# Reshaping an antibody interface against SdhE

The target is the FAD assembly factor SdhE: MTINNQPEPTNEQRRIIYQARRGLKELDFYFEPYIKELYLTAEAAEQESFAQMLTHEDPDLLDYFTNQSRPEDDAMWALVNKIKTWRHSKSLS

The starting binder is an antibody Fv: VH: EVQLVQSGAEVKKPGESLKISCKGSGYNVDDLDIGWVRQMPGKGLEWMGLIIFQWLVSEYSPSFQGQVTISADKSITTAYLQWSSLKASDTAMYYCARVVSGISDIYDSWGQGTLVTVSS VL: DIVMTQTPLSSPVTLGQPASISCRSSQSVLFFGKISLLSWLQQRPGQPPRLLIYEASNRFSGVPDRFSGSGAGTDFTLKISRVEAEDVGVYYCMQDLLKPPTFGGGTKVEIK

In silico complex, binder last:
Amino acid sequence: MTINNQPEPTNEQRRIIYQARRGLKELDFYFEPYIKELYLTAEAAEQESFAQMLTHEDPDLLDYFTNQSRPEDDAMWALVNKIKTWRHSKSLS
Amino acid sequence: EVQLVQSGAEVKKPGESLKISCKGSGYNVDDLDIGWVRQMPGKGLEWMGLIIFQWLVSEYSPSFQGQVTISADKSITTAYLQWSSLKASDTAMYYCARVVSGISDIYDSWGQGTLVTVSS
Amino acid sequence: DIVMTQTPLSSPVTLGQPASISCRSSQSVLFFGKISLLSWLQQRPGQPPRLLIYEASNRFSGVPDRFSGSGAGTDFTLKISRVEAEDVGVYYCMQDLLKPPTFGGGTKVEIK
Repeated sequence: MTINNQPEPTNEQRRIIYQARRGLKELDFYFEPYIKELYLTAEAAEQESFAQMLTHEDPDLLDYFTNQSRPEDDAMWALVNKIKTWRHSKSLS
Repeated sequence: EVQLVQSGAEVKKPGESLKISCKGSGYNVDDLDIGWVRQMPGKGLEWMGLIIFQWLVSEYSPSFQGQVTISADKSITTAYLQWSSLKASDTAMYYCARVVSGISDIYDSWGQGTLVTVSS
Repeated sequence: DIVMTQTPLSSPVTLGQPASISCRSSQSVLFFGKISLLSWLQQRPGQPPRLLIYEASNRFSGVPDRFSGSGAGTDFTLKISRVEAEDVGVYYCMQDLLKPPTFGGGTKVEIK
């Protein structure tokens, strides 16, 4: 867990953070470092792509993070890989 | 030294409101997740929900959604559990615990408990 | 919800003798098929719970080495190699793979 200079979330951003907490530990494992450290300072387009990713079902999301499939949208796939890379960088530090 | 100190025992009547507290010391407030656990008399433990201080986001067990409110005040490192209208079935010991998220959620520090007695 | 079932309900034991407590989950608690998200808690009489074991077999800081956990997936065991008077209390298993986290019903360890 990292302390950093994150802005306070808006109510809308709190709603997205709440939705990112899926209640399945394997998904929360990937989403948690991103929402704690990157989401609030990401560009608006990335934040919107993240919100769209969260509309996907948990089995599909898990398949993305385990390289069993990818979403059709290229920007969303890039975001999946950013989240995955960030999660794994925390394991190495 | 890290500690969670809970508010004192309460004796209440059905229909009354109640807010109990769990104050942390020795914690970084932005790394503080506080869970609430109920223990009914003579019974085991039940997870009620948690509050993530960083965002003030609360989560609930389905069994407790809409039955209680979990909140916090970052400025005094304090989590709260509250009822708008107590029932006799709310009689229980209530514990708070610090949750450290990772692969496993580690409940590594516990408050002393708050006994709530609700009777006519 | 994942149902956690503990046996026995009560375990009377002679001082210095071992105790063994079982916990079974209604479905696997494996994280990515590898790490069991299973914790053991101890609650001494009149005290709050405290963490003993996490991830099925890892002792938490300050927990004596007479406590050990084993098992994977759905079947888990907590062992106390030599029971001491301070070990009297109720022991709970807990899973945190799937929200809500759930506890076993508890096993009371007492000295006979």

Numbering is sequential along each chain. Binder residues carry a VH or VL label; all others belong to SdhE. Nothing here is measured: structures and outcomes alike come from a predictive model.

The site centres on the target's Arg21–Leu24 loop and its flanking helices. VH Trp55 lies against Pro9, Ile17, Ile35 and Lys36, while VL Phe31 and VL Phe32 cover the helix around Glu26. VL CDR3 makes backbone hydrogen bonds with Gly23 and Lys25, and VH Asp105 forms a salt bridge with Lys25.

Each mutant is built on, and compared with, the parent sequence, meaning the best design so far.

## VH Gln54→Glu and VL Lys34→Glu

VH Gln54 hydrogen-bonds to the Lys36 backbone; VL Lys34 has no lasting target contact. With both changed to glutamate, predicted affinity falls.

VH Glu54 forms a salt bridge with Lys36, but the one between VH Lys74 and Glu8 disappears, along with packing against Tyr18 and Ile35. These losses may outweigh the new charge pair.

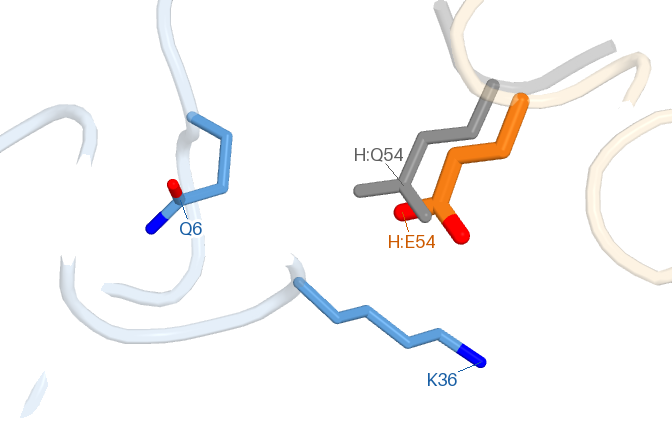
VH Gln54→Glu beside Gln6 and Lys36, with the old side chain gray, the new one orange and target residues blue. In every panel, a dashed line is a polar contact in that particular model; the text follows the consensus of the predictions, so the two can differ.

## VH Asp30→Asn and VL Leu98→Met

VH Asp30 makes no persistent contact, and VL Leu98 rests on Leu24. This mutant's predicted binding is on par with that of the parent sequence, which is retained.

VH Asn30 stays unengaged, and VL Met98 only grazes Gly23 and Leu24, suggesting some tolerance for looser packing here.

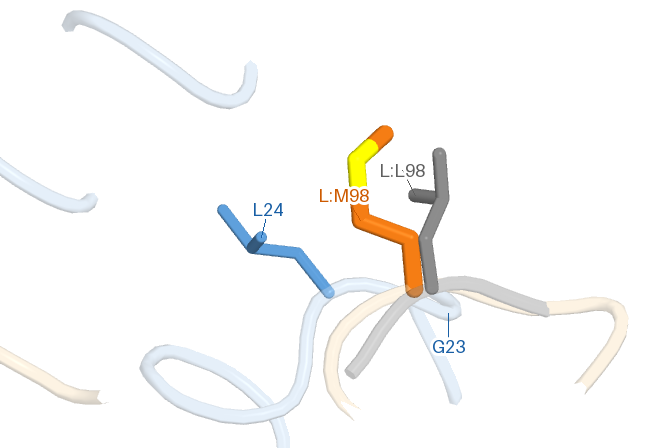
VL Leu98→Met beside Gly23 and Leu24.

## VH Asp31→Ser and VL Leu97→Tyr

VH Asp31 brushes Met1 and Thr2, while VL Leu97 bonds with Lys25, backbone to backbone. The mutant shows essentially unchanged predicted binding and is set aside.

VH Ser31 meets Met1. VL Tyr97 keeps the backbone bond, lies against Leu24 and hydrogen-bonds to Glu26. VH Gly102 loses its bond to Lys25, possibly offsetting these additions.

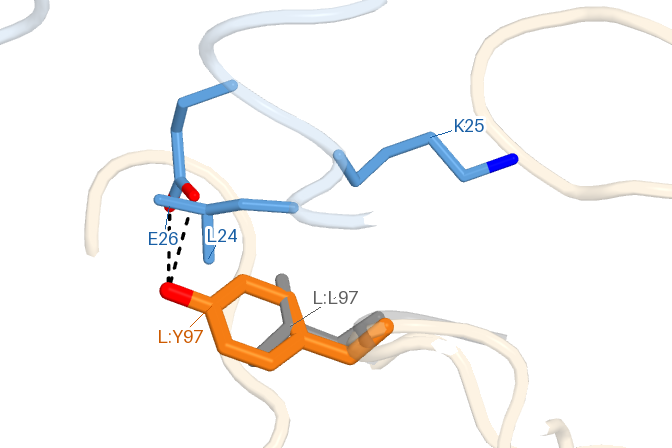
VL Leu97→Tyr with Leu24, Lys25 and Glu26.

## VH Gln54→Glu, VL Lys34→Glu and VL Leu98→Met

VH Gln54 bonds to the Lys36 backbone, VL Lys34 is unengaged, and VL Leu98 touches Leu24. The computed effect of replacing all three is unfavorable.

The salt bridge from VH Glu54 to Lys36 appears again, and VL Met98 makes only glancing contact. Methionine apparently cannot rescue the two glutamates.

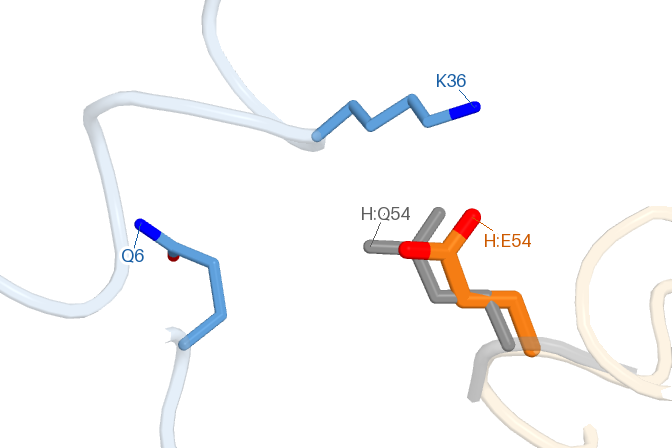
VH Gln54→Glu near Gln6 and Lys36.

## VH Asn28→Phe and VH Asp31→Val

VH Asn28 has no regular partner, and VH Asp31 skims Met1 and Thr2. For this hydrophobic pair of substitutions, predicted binding is lower.

Both new side chains settle against Met1. The contacts do not explain the decline, although chain ends are often mobile and may make poor anchors.

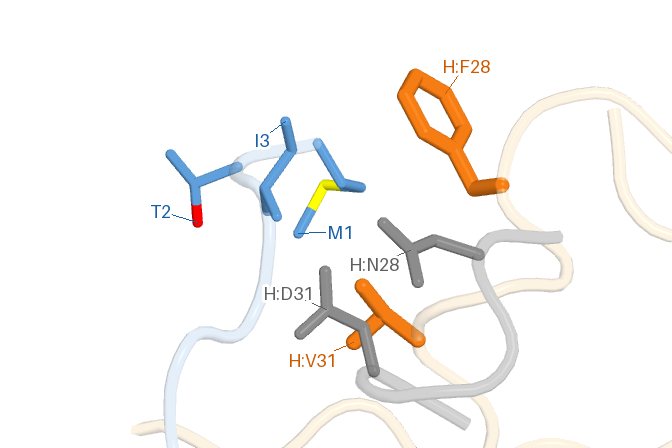
VH Asp31→Val and VH Asn28→Phe with Met1, Thr2 and Ile3.

## VH Val57→Trp and VL Lys99→Leu

VH Val57 touches Tyr18; VL Lys99 holds Gly23 through packing and a backbone bond. With tryptophan and leucine introduced, modelled affinity drops.

VL Leu99 preserves the Gly23 contacts. VH Trp57 spans Ile17, Tyr18 and Arg21, but VH Ile52 and VH Glu59 stop packing against Arg21. The large ring may displace its neighbours.

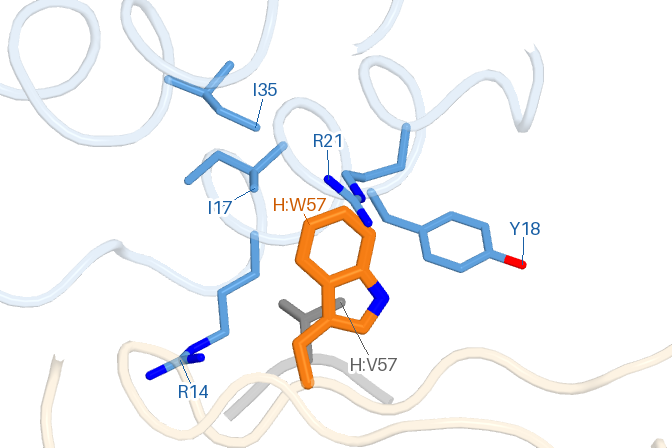
VH Val57→Trp among Arg14, Ile17, Tyr18, Arg21 and Ile35.

## VH Trp55→Tyr and VH Ile103→Glu

VH Trp55 contacts Pro9, Ile17, Ile35 and Lys36, and VH Ile103 leans on Phe29. Following these substitutions, the complex shows impaired predicted binding.

VH Tyr55 hydrogen-bonds to the backbones of Ile35 and Lys36 but loses Pro9. VH Glu103 still meets Phe29, placing a charge against a nonpolar ring. Either change could be costly.

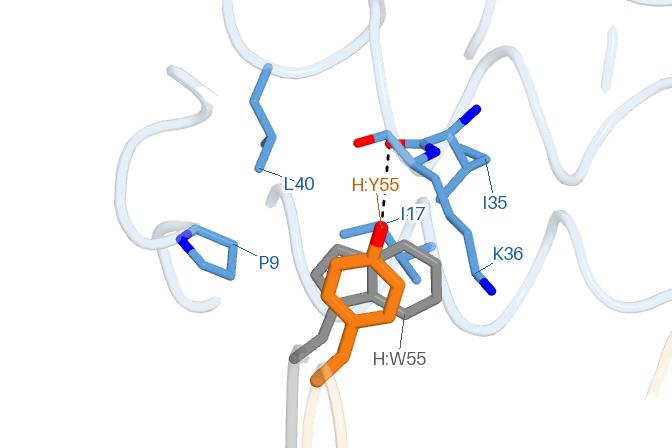
VH Trp55→Tyr among Pro9, Ile17, Ile35, Lys36 and Leu40.

## VH Val57→Tyr, VL Leu97→Glu and VL Leu98→Tyr

The original residues contact Tyr18, the Lys25 backbone and Leu24, respectively. With all three substitutions in place, predicted affinity falls.

VL Tyr98 keeps Leu24, but VL Glu97 sits near Glu26, where repulsion is likely. VH Tyr57 reaches Arg21 as VH Ile52 and VH Glu59 lose their packing there, echoing the tryptophan mutant.

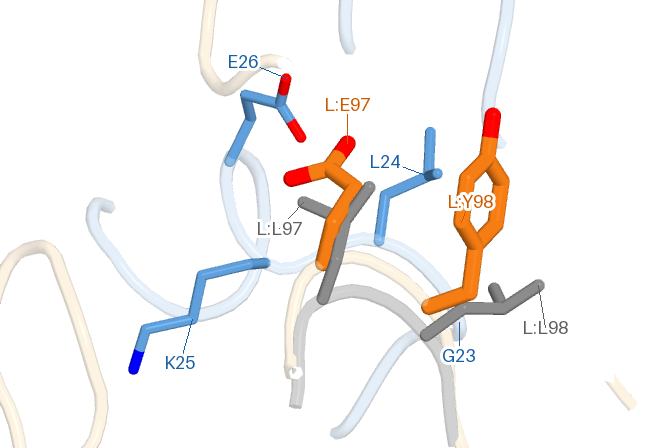
VL Leu97→Glu and VL Leu98→Tyr along Gly23, Leu24, Lys25 and Glu26.

## VH Gln54→Glu, VH Trp55→Tyr and VL Leu98→Met

VH Gln54 and VH Trp55 both engage Lys36, while VL Leu98 meets Leu24. This mutant's modelled binding is weaker than that of the parent sequence.

VH Glu54 scarcely reaches Lys36, VH Tyr55 no longer packs against it, and VL Met98 sits loosely. Reduced packing may outweigh a new salt bridge from VH Asp31 to Lys36.

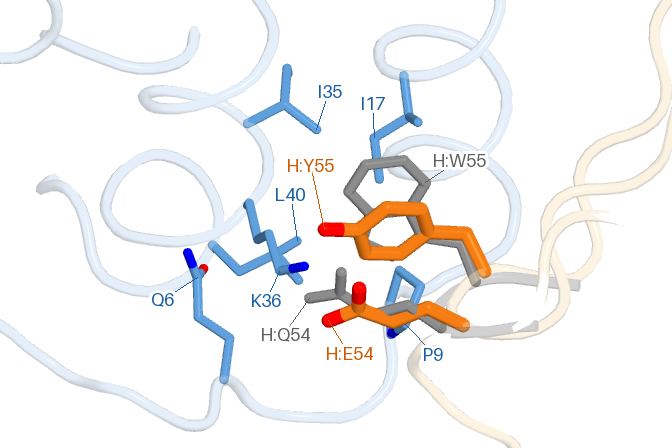
VH Trp55→Tyr and VH Gln54→Glu with Pro9, Ile17, Ile35 and Lys36.

## VH Ile52→Trp, VH Val57→Tyr and VL Phe31→Arg

VH Ile52 touches Arg21, VH Val57 touches Tyr18, and VL Phe31 covers Lys25, Glu26 and Phe29. The mutant shows far poorer predicted binding.

The binder cannot be placed reliably, so its contacts are unknown. Crowding in VH and loss of aromatic packing in VL are both plausible.

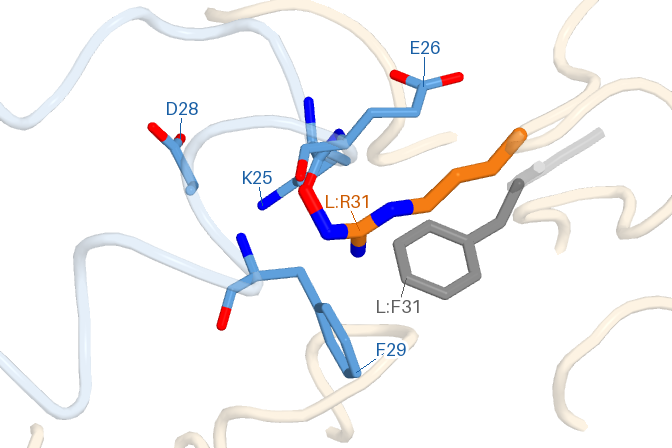
VL Phe31→Arg with Lys25, Glu26, Asp28 and Phe29.

## VH Asp33→Arg, VH Gln54→Glu and VL Lys34→Glu

VH Asp33 lies near the similarly charged Glu32, VH Gln54 bonds to the Lys36 backbone, and VL Lys34 lacks a partner. For this combination, predicted binding is slightly higher, and it becomes the parent sequence.

VH Arg33 forms a salt bridge with Glu32, despite nearby Arg21, and VH Glu54 pairs with Lys36. The two glutamate substitutions alone are unfavorable, so the difference traces to arginine, probably because it turns repulsion into attraction.

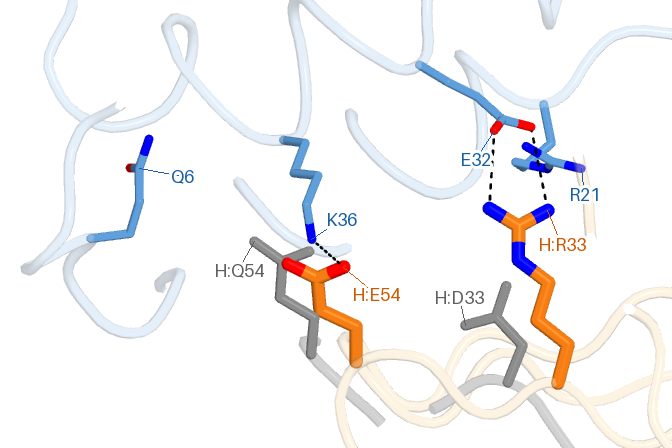
VH Gln54→Glu and VH Asp33→Arg with Gln6, Arg21, Glu32 and Lys36.

## VH Arg33→Lys and VH Trp55→Tyr

VH Arg33 pairs with Glu32, and VH Trp55 now covers Ile17, Ile35 and Lys36. Following both substitutions, predicted binding is about the same, and the parent sequence stays.

VH Lys33 retains the salt bridge, while VH Tyr55 keeps both isoleucines but not Lys36. Preserving charge and aromatic character appears sufficient in this background.

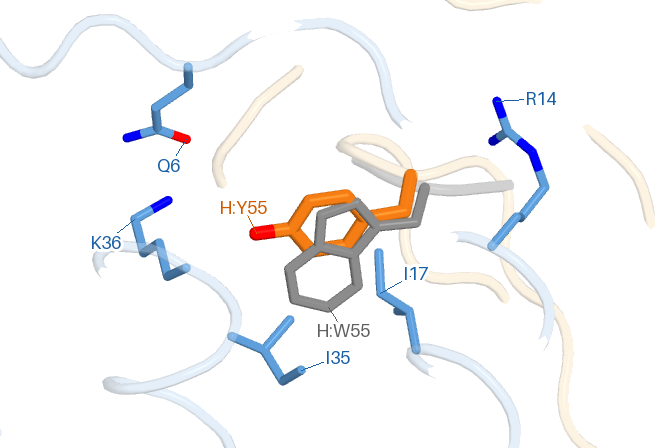
VH Trp55→Tyr with Gln6, Arg14, Ile17, Ile35 and Lys36.

## VL Phe31→Tyr and VL Lys99→His

VL Phe31 covers Lys25, Glu26 and Phe29. VL Lys99 now bonds to the Arg22 and Gly23 backbones and pairs with Asp28. With tyrosine and histidine introduced, predicted affinity falls sharply.

VL Tyr31 keeps the same partners, but VL His99 retains only Gly23, and VH Glu54 loses its salt bridge. Lost polar contacts or a poorly accommodated hydroxyl could contribute.

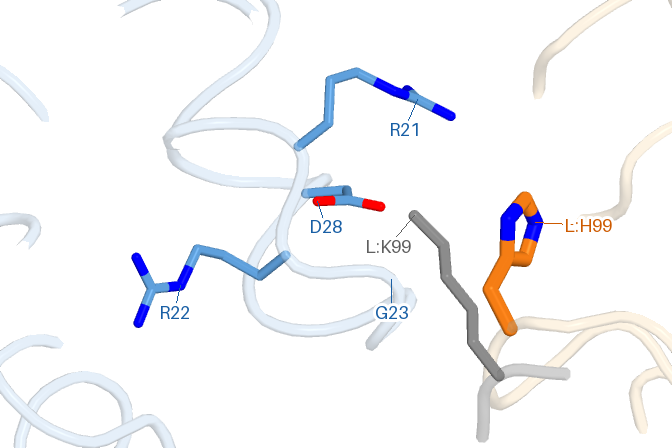
VL Lys99→His beside Arg21, Arg22, Gly23 and Asp28.

## VH Ile52→Ser, VL Asp96→Tyr and VL Leu97→Thr

VH Ile52 rests against Arg21; VL Asp96 grazes Lys25, whose backbone bonds to VL Leu97. This mutant's computed binding is far weaker than that of the parent sequence.

No dependable arrangement of the complex emerges, so contacts cannot explain the loss or assign it to one substitution.

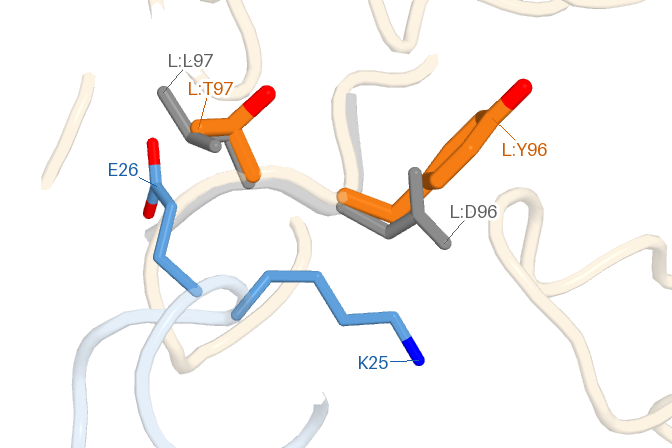
VL Leu97→Thr and VL Asp96→Tyr with Lys25 and Glu26.

## VH Ile106→Lys and VL Leu98→Met

VH Ile106 has no sustained target contact, and VL Leu98 now only brushes Gly23 and Leu24. The mutant shows better predicted binding, and both substitutions are carried forward.

VL Met98 settles onto Leu24, while VH Lys106 remains unengaged. Closer packing may help, but methionine brings no evident gain in earlier backgrounds, so an indirect contribution from the lysine is also possible.

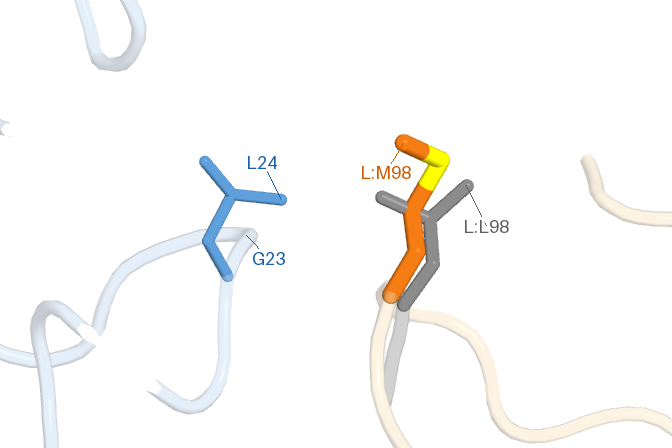
VL Leu98→Met next to Gly23 and Leu24.

## VH Glu59→Tyr and VL Lys99→His

VH Glu59 forms a salt bridge with Arg21; VL Lys99 engages Arg22, Gly23 and Asp28. The predicted effect of replacing both is roughly neutral, and neither substitution is kept.

Both salt bridges vanish, but VH Tyr59 lies against Tyr18 and Arg21 and hydrogen-bonds to the Tyr18 backbone. This may compensate for VL His99 holding only Gly23.

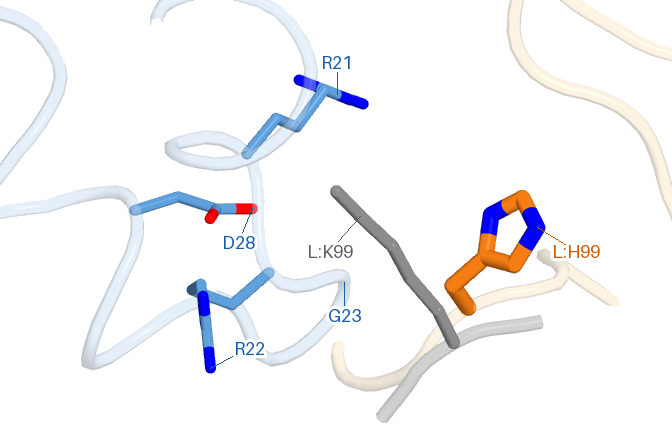
VL Lys99→His with Arg21, Arg22, Gly23 and Asp28.

## VH Glu59→Trp and VL Leu97→His

VH Glu59 pairs with Arg21, and VL Leu97 bonds to the Lys25 backbone. For this mutant, predicted binding is higher, and it becomes the parent sequence.

VH Trp59 spreads over Ile17, Tyr18 and Arg21 and hydrogen-bonds to the Tyr18 backbone. VL His97 keeps the Lys25 bond and adds one to Glu26. Broad aromatic packing plausibly repays the lost salt bridge, though neither substitution is tested alone.

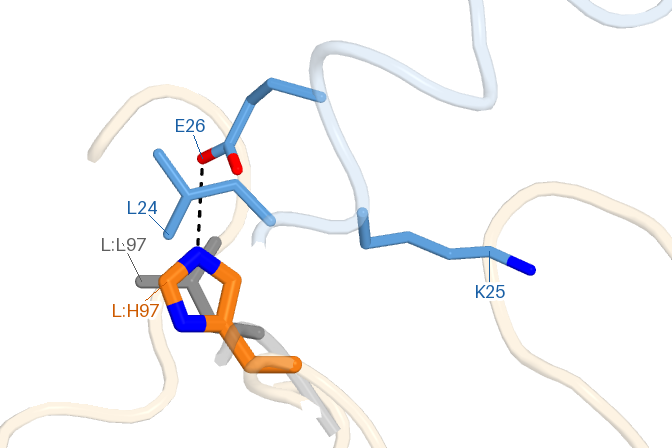
VL Leu97→His beside Leu24, Lys25 and Glu26.

## The resulting design

The best design combines VH Asp33→Arg, VH Gln54→Glu, VH Glu59→Trp, VH Ile106→Lys, VL Lys34→Glu, VL Leu97→His and VL Leu98→Met. It is predicted to bind far better than the starting Fv, with a confidently modelled interface.

Its sequence is: VH: EVQLVQSGAEVKKPGESLKISCKGSGYNVDDLRIGWVRQMPGKGLEWMGLIIFEWLVSWYSPSFQGQVTISADKSITTAYLQWSSLKASDTAMYYCARVVSGISDKYDSWGQGTLVTVSS VL: DIVMTQTPLSSPVTLGQPASISCRSSQSVLFFGEISLLSWLQQRPGQPPRLLIYEASNRFSGVPDRFSGSGAGTDFTLKISRVEAEDVGVYYCMQDHMKPPTFGGGTKVEIK

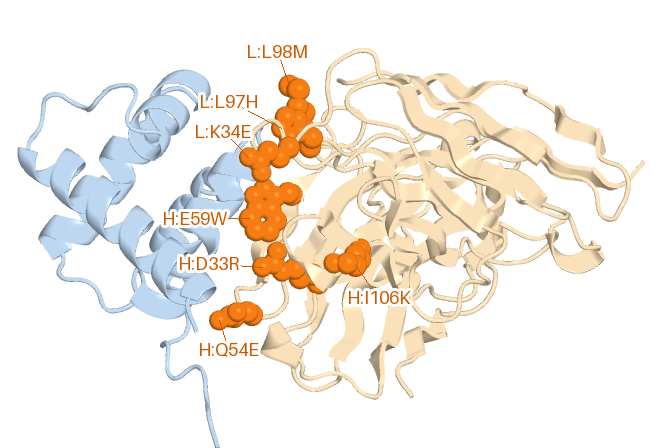
The whole final complex, with SdhE pale blue, the binder pale orange and side chains that differ from the start as orange spheres.

## What SdhE wants from a binder

The predictions favor aromatic side chains over the helices: tryptophans at VH 55 and VH 59 around Ile17, and phenylalanines at VL 31 and VL 32 around Glu26 and Phe29. They also favor a positive residue at VH 33 facing Glu32. VH Glu54 pairs with Lys36, but appears in improved designs only alongside that positive charge. VH Asp105, never varied, pairs with Arg21 and Lys25.

Along the central loop, the favored design keeps the backbone bonds from VL 97 and VL 99. It places a hydrogen-bonding side chain at VL 97 near Glu26, a hydrophobic one at VL 98 on Leu24, and lysine at VL 99 reaching Asp28.

The predictions discourage acids facing Glu26, Phe29 or Glu32, bulky rings at VH 57, and hydrophobic additions near Met1. Every mutant altering VH Ile52 or VL Phe31 is predicted to bind far worse. Because those mutants carry other substitutions too, these two positions call for caution without being proven essential.